# Side-chain requirements of a minibinder for the YpdA GAF domain

The site considered here, on the GAF domain of the Escherichia coli sensor histidine kinase YpdA, posed a problem of mixed chemistry. Its helices presented aliphatic side chains alongside charged and polar ones, so a binder had to cover a greasy surface without stranding groups that need water or a hydrogen-bonding partner.

Target sequence: VNSESLRKVCEIIRDDIHADAVAITNTDHVLAYVGVGEHNYQNGDDFISPTTRQAMNYGKIIIKNNDEAHRTPEIHSMLVIPLWEKGVVTGTLKIYYCHAHQITSSLQEMAVGLSQIIST

Starting minibinder, 64 residues: GKKKMVLQKKSDKHVNVFIYIDGKKSVVAVHKKHLDALVQIVNVLSGIKLSGEQARFFDEIMNS

Predicted starting complex, target first:
């Protein structure tokens, strides 16, 4: 899967759930990022944040509904979903909102479903 | 390879999406309000499009 296809996936997700940004990563790099903060990642600023690393290391979904330490200061809530391939975490799907507490159970269900498709 | 997507109504609001790629079966359950996005993503990642029968079923689900 190429980066153009992953960018299209991010755009579709962003539009569907009205997110402020959406990203897909592998274990080392951001592979696609659309929305608020996009230019930071397009210019080679693809650092995997500590929260993203934590999600991958524990194989668990992480929700930050009031994250003041984000590199993009207008982002206040974030959902990080590990992507699994054959029992191994190979990356993440990340969803960002500019307001705290925007992550809902319906959003989580959608994101989990999409992560299964992306990992396939 | 053989690639197809099959939609199945799970409840009034949820749809099971079956994705078959070369004998491998994947199943995703989503709220119908997200079904269009999921179908688009599957097309982008896998090239699978809904067949005529499944496209009609998609329309029925979206209008229910």
């Amino acid at each position: 899967v190429n980066s153009e296809s992953l960018r299209k996936v991010c755009e579709i997700i962003r539009d569907d759930i009205h997110a402020d940004a959406v990203a897909i990563t592998n274990t080392d790099h951001v592979l696609a990022y659309v929305g608020v903060g996009e230019h930071n990642y397009q210019n080679g600023d693809d650092f995997i944040s500590p929260t993203t690393r934590q999600a991958m290391n524990y194989g668990k979904i992480i929700i930050k509904n009031n994250d003041e330490a984000h590199r993009t200061p207008e982002i206040h809530s974030m959902l990080v979903i590990p992507l699994w391939e054959k029992g191994v975490v190979t990356g993440t799907l990340k969803i960002y909102y500019c307001h705290a507490h925007q992550i809902t159970s319906s959003l989580q269900e959608m994101a989990v479903g999409l992560s299964q498709i992306i990992s396939t | 390879g053989k690639k197809k997507m099959v939609l199945q109504k799970k409840s009034d609001k949820h749809v099971n999406v079956f994705i078959y790629i070369d004998g491998k079966k994947s199943v995703v359950a989503v709220h119908k309000k997200h079904l269009d996005a999921l179908v688009q993503i599957v097309n982008v990642l896998s090239g699978i499009k809904l067949s005529g029968e499944q496209a009609r079923f998609f329309d029925e689900i979206m209008n229910s």

Nothing was measured in a laboratory; every structure and outcome was computed. Each variant was made from the best design at that point, called the current lead, and compared with it. All mutations were in the binder.

## V44M

V44, in the binder's first helix, lay against target S5, K8 and V9. With methionine there, the predicted grip on the target loosened, and the starting design remained the lead. M44 kept K8 and reached I12 but left S5 and V9, suggesting that it settled farther along the target helix in a less useful position.

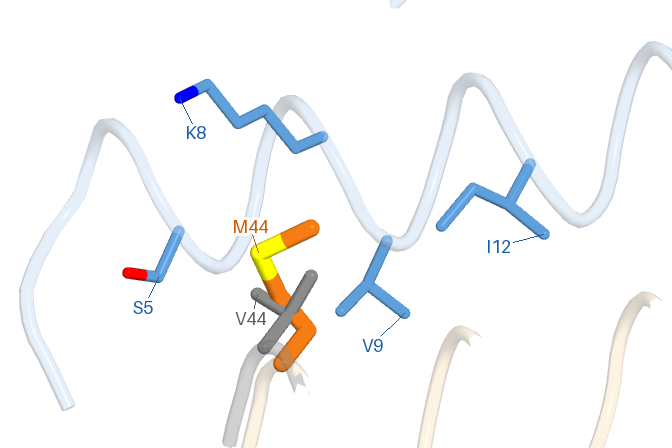
V44M beside target S5, K8, V9 and I12, with the old side chain gray, the new one orange and target residues blue. Throughout, dashed lines are the polar contacts of just the one model drawn; some don't hold up in repeat predictions, and the text doesn't count them.

## L38A

L38, also in the first helix, touched target I117. Carrying L38A, the binder was expected to attach more firmly, and it became the current lead. Alanine still touched I117. Binder V17 gained I117, I19 moved from I117 to target T120, and S26 also reached T120, while V28 and I41 lost target G113 and L114, respectively. Removing bulk probably let the binder's strands settle more favorably around I117.

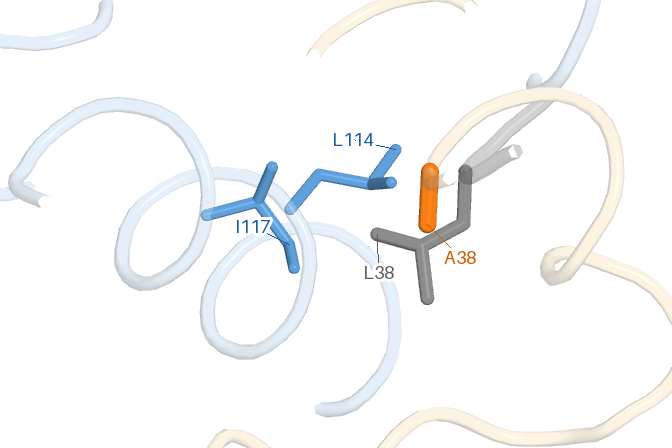
L38A with target L114 and I117.

## L45F

L45, in the first helix, rested on target V1, V9 and I118. The L45F variant's predicted affinity sank below that of the current lead, so leucine stayed. Phenylalanine kept those partners and added target L6, but binder V17 lost I117. The rigid ring may have fitted this aliphatic patch only at the expense of packing elsewhere.

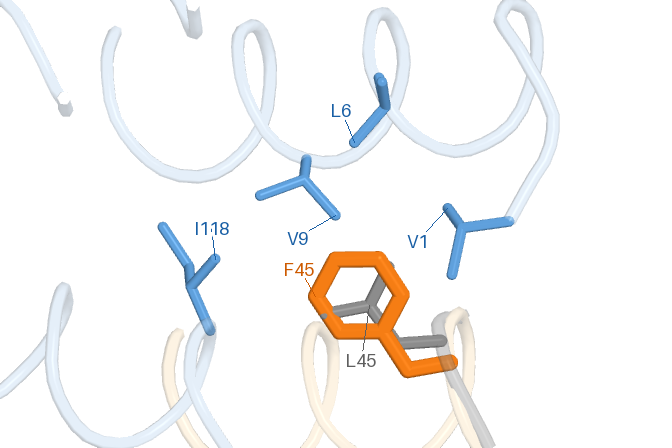
L45F among target V1, L6, V9 and I118.

## K24H+S26G

In the binder's third strand, K24 sat near the like charge of target K86, and S26 touched target T120. With both mutations, the design was modelled as a weaker binder than the current lead and was set aside. H24 had no steady contact, G26 only grazed T120, and binder V30 lost target I117. Glycine may have loosened the strand, outweighing any relief of repulsion, although the two effects were not separated.

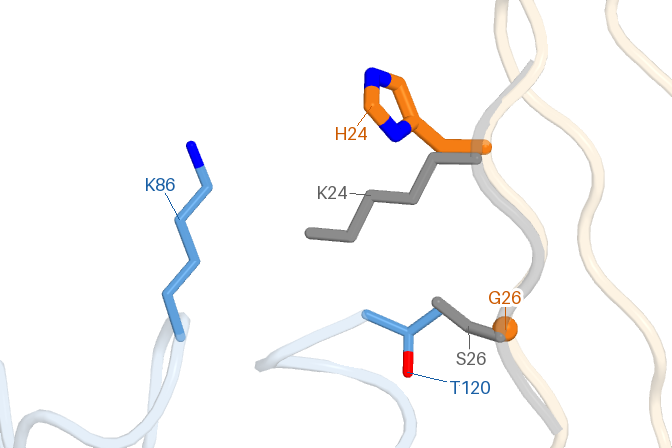
K24H+S26G with target K86 and T120.

## H34K

The binder's loop residue H34 hydrogen-bonded to target D16 and lay against D16 and M110. In the prediction, H34K performed like the current lead and was not adopted. Lysine kept both partners, formed a salt bridge with D16 and reached target L114, while binder H31 gained M110. The cost of desolvating and ordering a lysine may have cancelled the benefit of pairing charges.

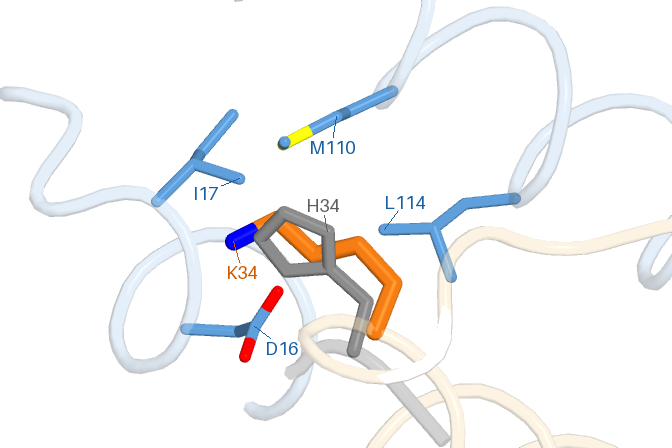
H34K near target D16, I17, M110 and L114.

## S46H+F57V

Neither S46 in the binder's first helix nor F57 in its second had a steady target contact. With S46H+F57V, computed affinity improved, and both mutations were carried forward. H46 hydrogen-bonded to the backbone and side chain of target T120, whereas V57 still had no lasting partner on the target. Histidine's longer reach offered a plausible explanation, but neither mutation was tested alone.

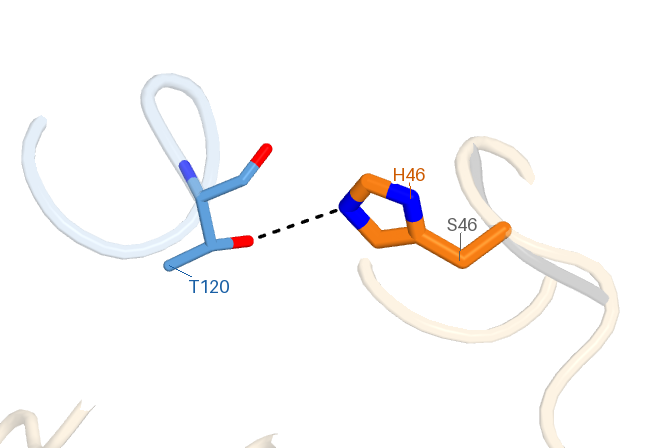
S46H beside target T120.

## S26K

Binder S26, which rested on target T120, was next changed to lysine. The modelled grip neither tightened nor loosened, and serine was retained. K26 kept T120 and hydrogen-bonded to the backbone of target Q116, while binder V28 regained target G113. A bond made by so flexible a side chain, in competition with water, may have been worth little.

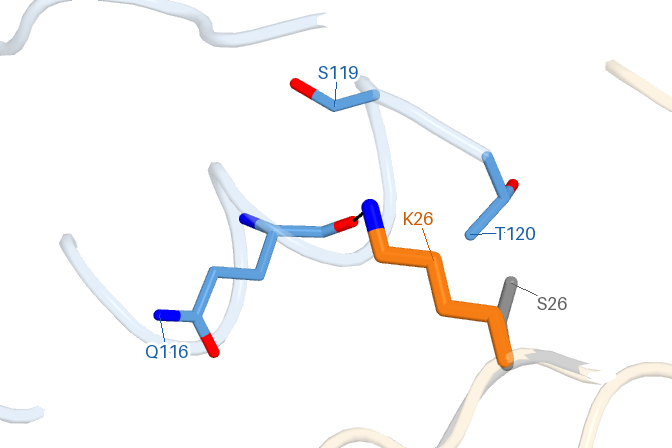
S26K with target Q116, S119 and T120.

## L45F again

Binder L45 still touched target V1, V9 and I118 when phenylalanine was tried in the newer lead. This variant was predicted to attach less firmly and was dropped. F45 again added target L6, this time with no contact lost elsewhere. The contacts therefore did not explain the decline, but its recurrence suggested that the patch suited leucine's shape better than a flat ring.

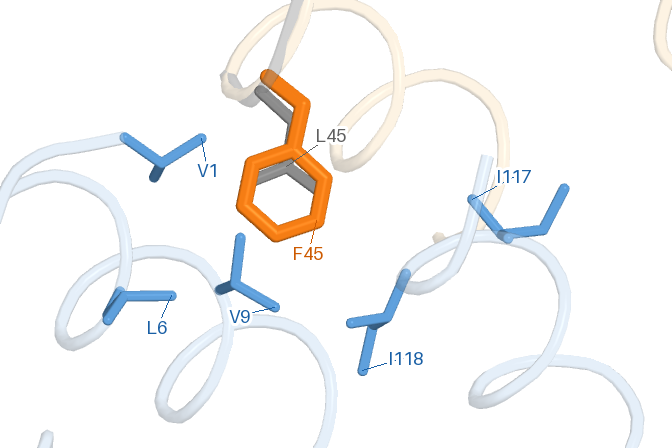
L45F among target V1, L6, V9, I117 and I118.

## V44D+L45Y

Binder V44 covered target S5, K8 and V9, and its neighbor L45 covered V1, V9 and I118. The double variant's computed affinity fell below that of the current lead, which stood. D44 touched K8 and hydrogen-bonded through its backbone to S5, but left V9; Y45 added target L6. Binder I41 gained target L114 and H46 bonded to the backbone of I117, yet binder V17 and A38 lost I117, and I19 lost T120. Another ring at position 45 may have displaced the binder, though aspartate, a poor helix former, could also have contributed.

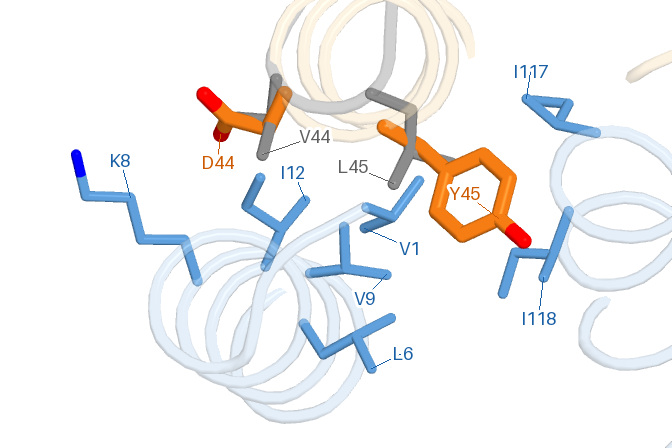
V44D+L45Y with target V1, L6, K8, V9, I12, I117 and I118.

## H34S

Binder H34, hydrogen-bonded to target D16 and touching D16 and M110, was shortened to serine. The result was predicted to be a stronger binder and became the current lead. S34 preserved the hydrogen bond and touched target L114, while binder V30 gained G113 and H31 took up M110. A small polar residue probably satisfied D16 while letting the adjoining strand approach the target.

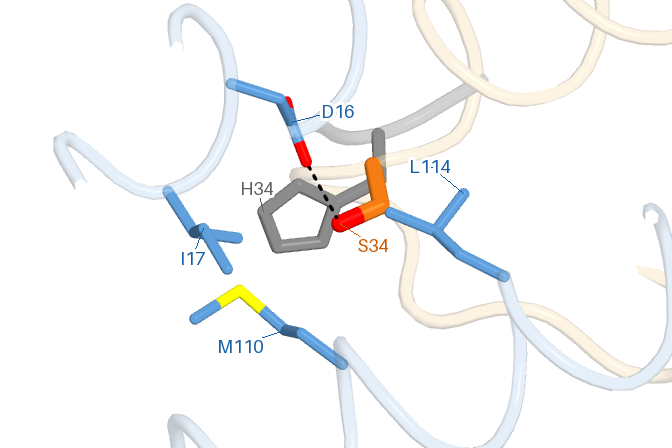
H34S near target D16, I17, M110 and L114.

## S34Y+L45V

Binder S34 bonded to target D16 and touched L114, while L45 lay on target V1, V9 and I118. As modelled, S34Y+L45V underperformed the current lead and was discarded. Y34 spread over target M110, G113 and L114 without the D16 bond, and binder V30 and H31 lost their recent gains. V45 only brushed V1 and V9. Too much bulk in the loop, too little reach in the helix, or both could have been responsible.

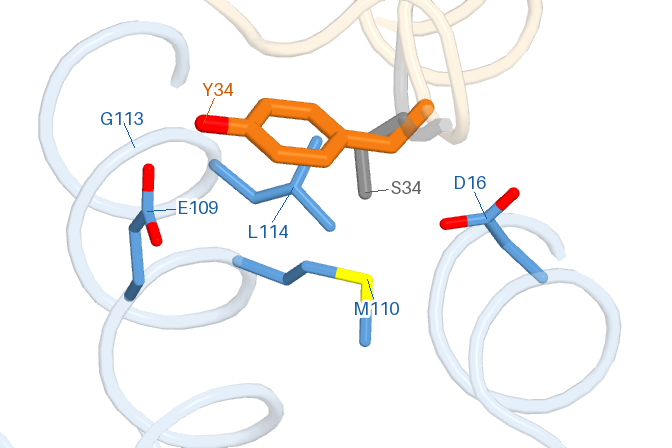
S34Y with target D16, E109, M110, G113 and L114.

## Q40S

Q40, in the binder's first helix, leaned on target I12. With Q40S, predicted affinity was maintained, and the lead kept glutamine. Serine also touched I12, which suggested that this contact needed neither glutamine's length nor its amide.

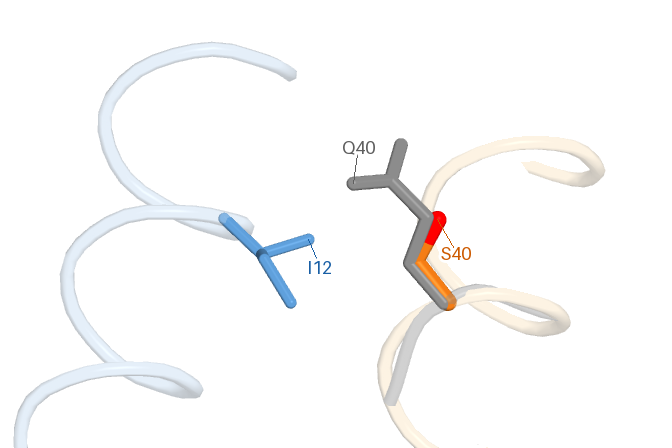
Q40S beside target I12.

## V30T+A38F

V30, in the binder's third strand, touched target G113 and I117, and binder A38 also met I117. With both replaced, the predicted grip slackened, and neither mutation was kept. F38 covered G113, L114 and I117, but T30 had no steady contact. Binder V17, H31 and S34 lost target I117, M110 and L114, respectively. Bulk at position 38 may have propped the surfaces apart, consistent with L38A, although threonine's polarity could have mattered too.

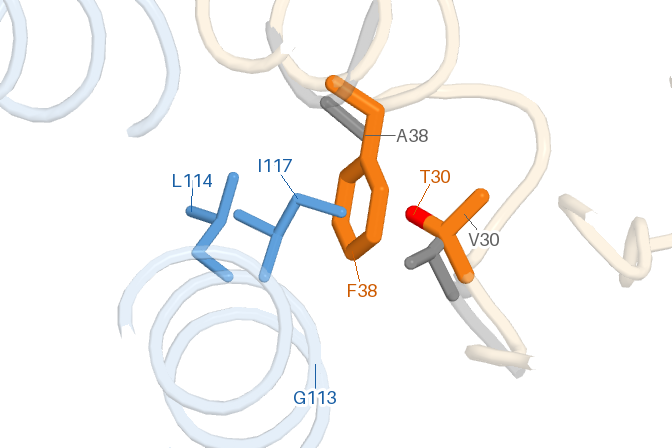
V30T+A38F with target G113, L114 and I117.

## I19N

I19, in the binder's second strand, lay against target T120. Carrying I19N, the binder was expected to attach with about equal firmness, and the lead was unchanged. Asparagine still touched T120, so this polar neighbor apparently did not require a hydrophobic partner.

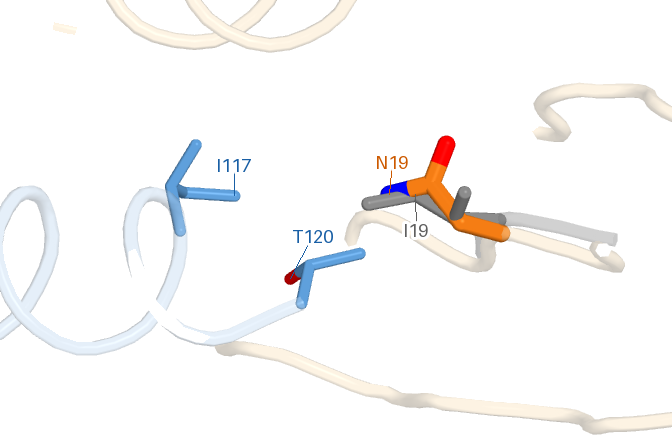
I19N near target I117 and T120.

## V44K

Binder V44, resting on target S5, K8 and V9, was changed to lysine. The variant's computed affinity stayed roughly level with the current lead, which retained valine. K44 lost V9 but kept S5 and K8, despite the latter's like charge. Unlike methionine, it preserved the packing against S5, which may explain why it was tolerated.

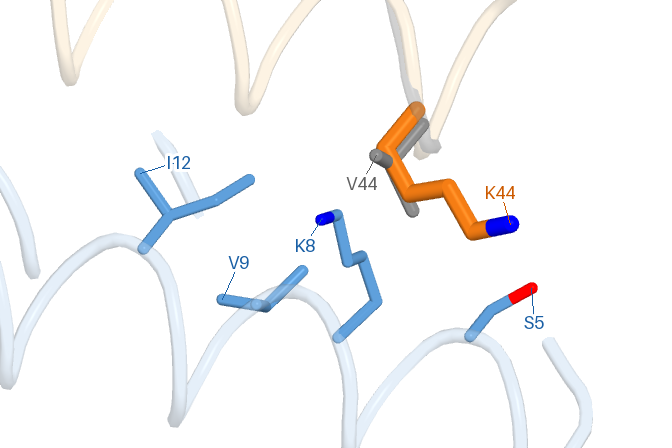
V44K beside target S5, K8, V9 and I12.

## H31Y+H46T

H31, in the binder's third strand, touched target M110, and binder H46 hydrogen-bonded to target T120. With H31Y+H46T, the design was predicted to be a weaker binder than the current lead and was not taken forward. Y31 kept M110 and both touched and hydrogen-bonded to target E109, but T46 had no stable contact and binder K33 lost M110. Losing the T120 bonds was a likely cost, though the pairing left tyrosine's own effect unknown.

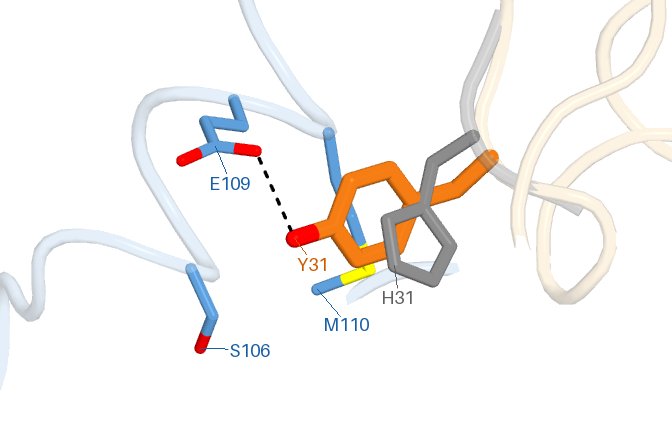
H31Y with target S106, E109 and M110.

## H34S+L38A+S46H+F57V

The best design of the series combined these four mutations. It ranked far above the starting design in the predictions, and its interface was modelled with confidence.

Final sequence: GKKKMVLQKKSDKHVNVFIYIDGKKSVVAVHKKSLDAAVQIVNVLHGIKLSGEQARVFDEIMNS

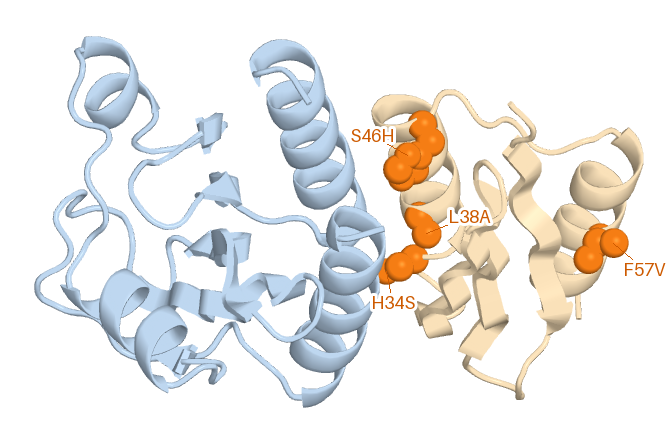
The final complex, with the target pale blue, the binder pale orange and side chains differing from the start as orange spheres.

The predictions favored an aliphatic core built on the binder's first helix. Binder I41 covered target V9, I12, I13 and I117, and L45 covered V1, V9 and I118, while binder V17, V28, V30, A38 and V42 gathered around target I117. Several of these positions were never varied, so their importance rested on modelled contacts alone. Where size was tested, it mattered: position 38 favored alanine over leucine, and position 45 favored leucine over phenylalanine, with tyrosine and valine appearing only in lower-ranked pairs.

Around that core, the predictions favored a small hydrogen-bonding residue at binder position 34, facing target D16, and probably histidine at 46, reaching target T120. Asparagine at 19, serine at 40 and lysine at 26 or 44 were tolerated without benefit. The computed outcomes argued against methionine at 44, rings at 45 and bulk at 38 and, less certainly, against glycine at 26, threonine at 30 and tyrosine at 34. Added contacts alone were a poor guide, since this target appeared to prefer side chains that reached their partners while leaving their neighbors room to pack.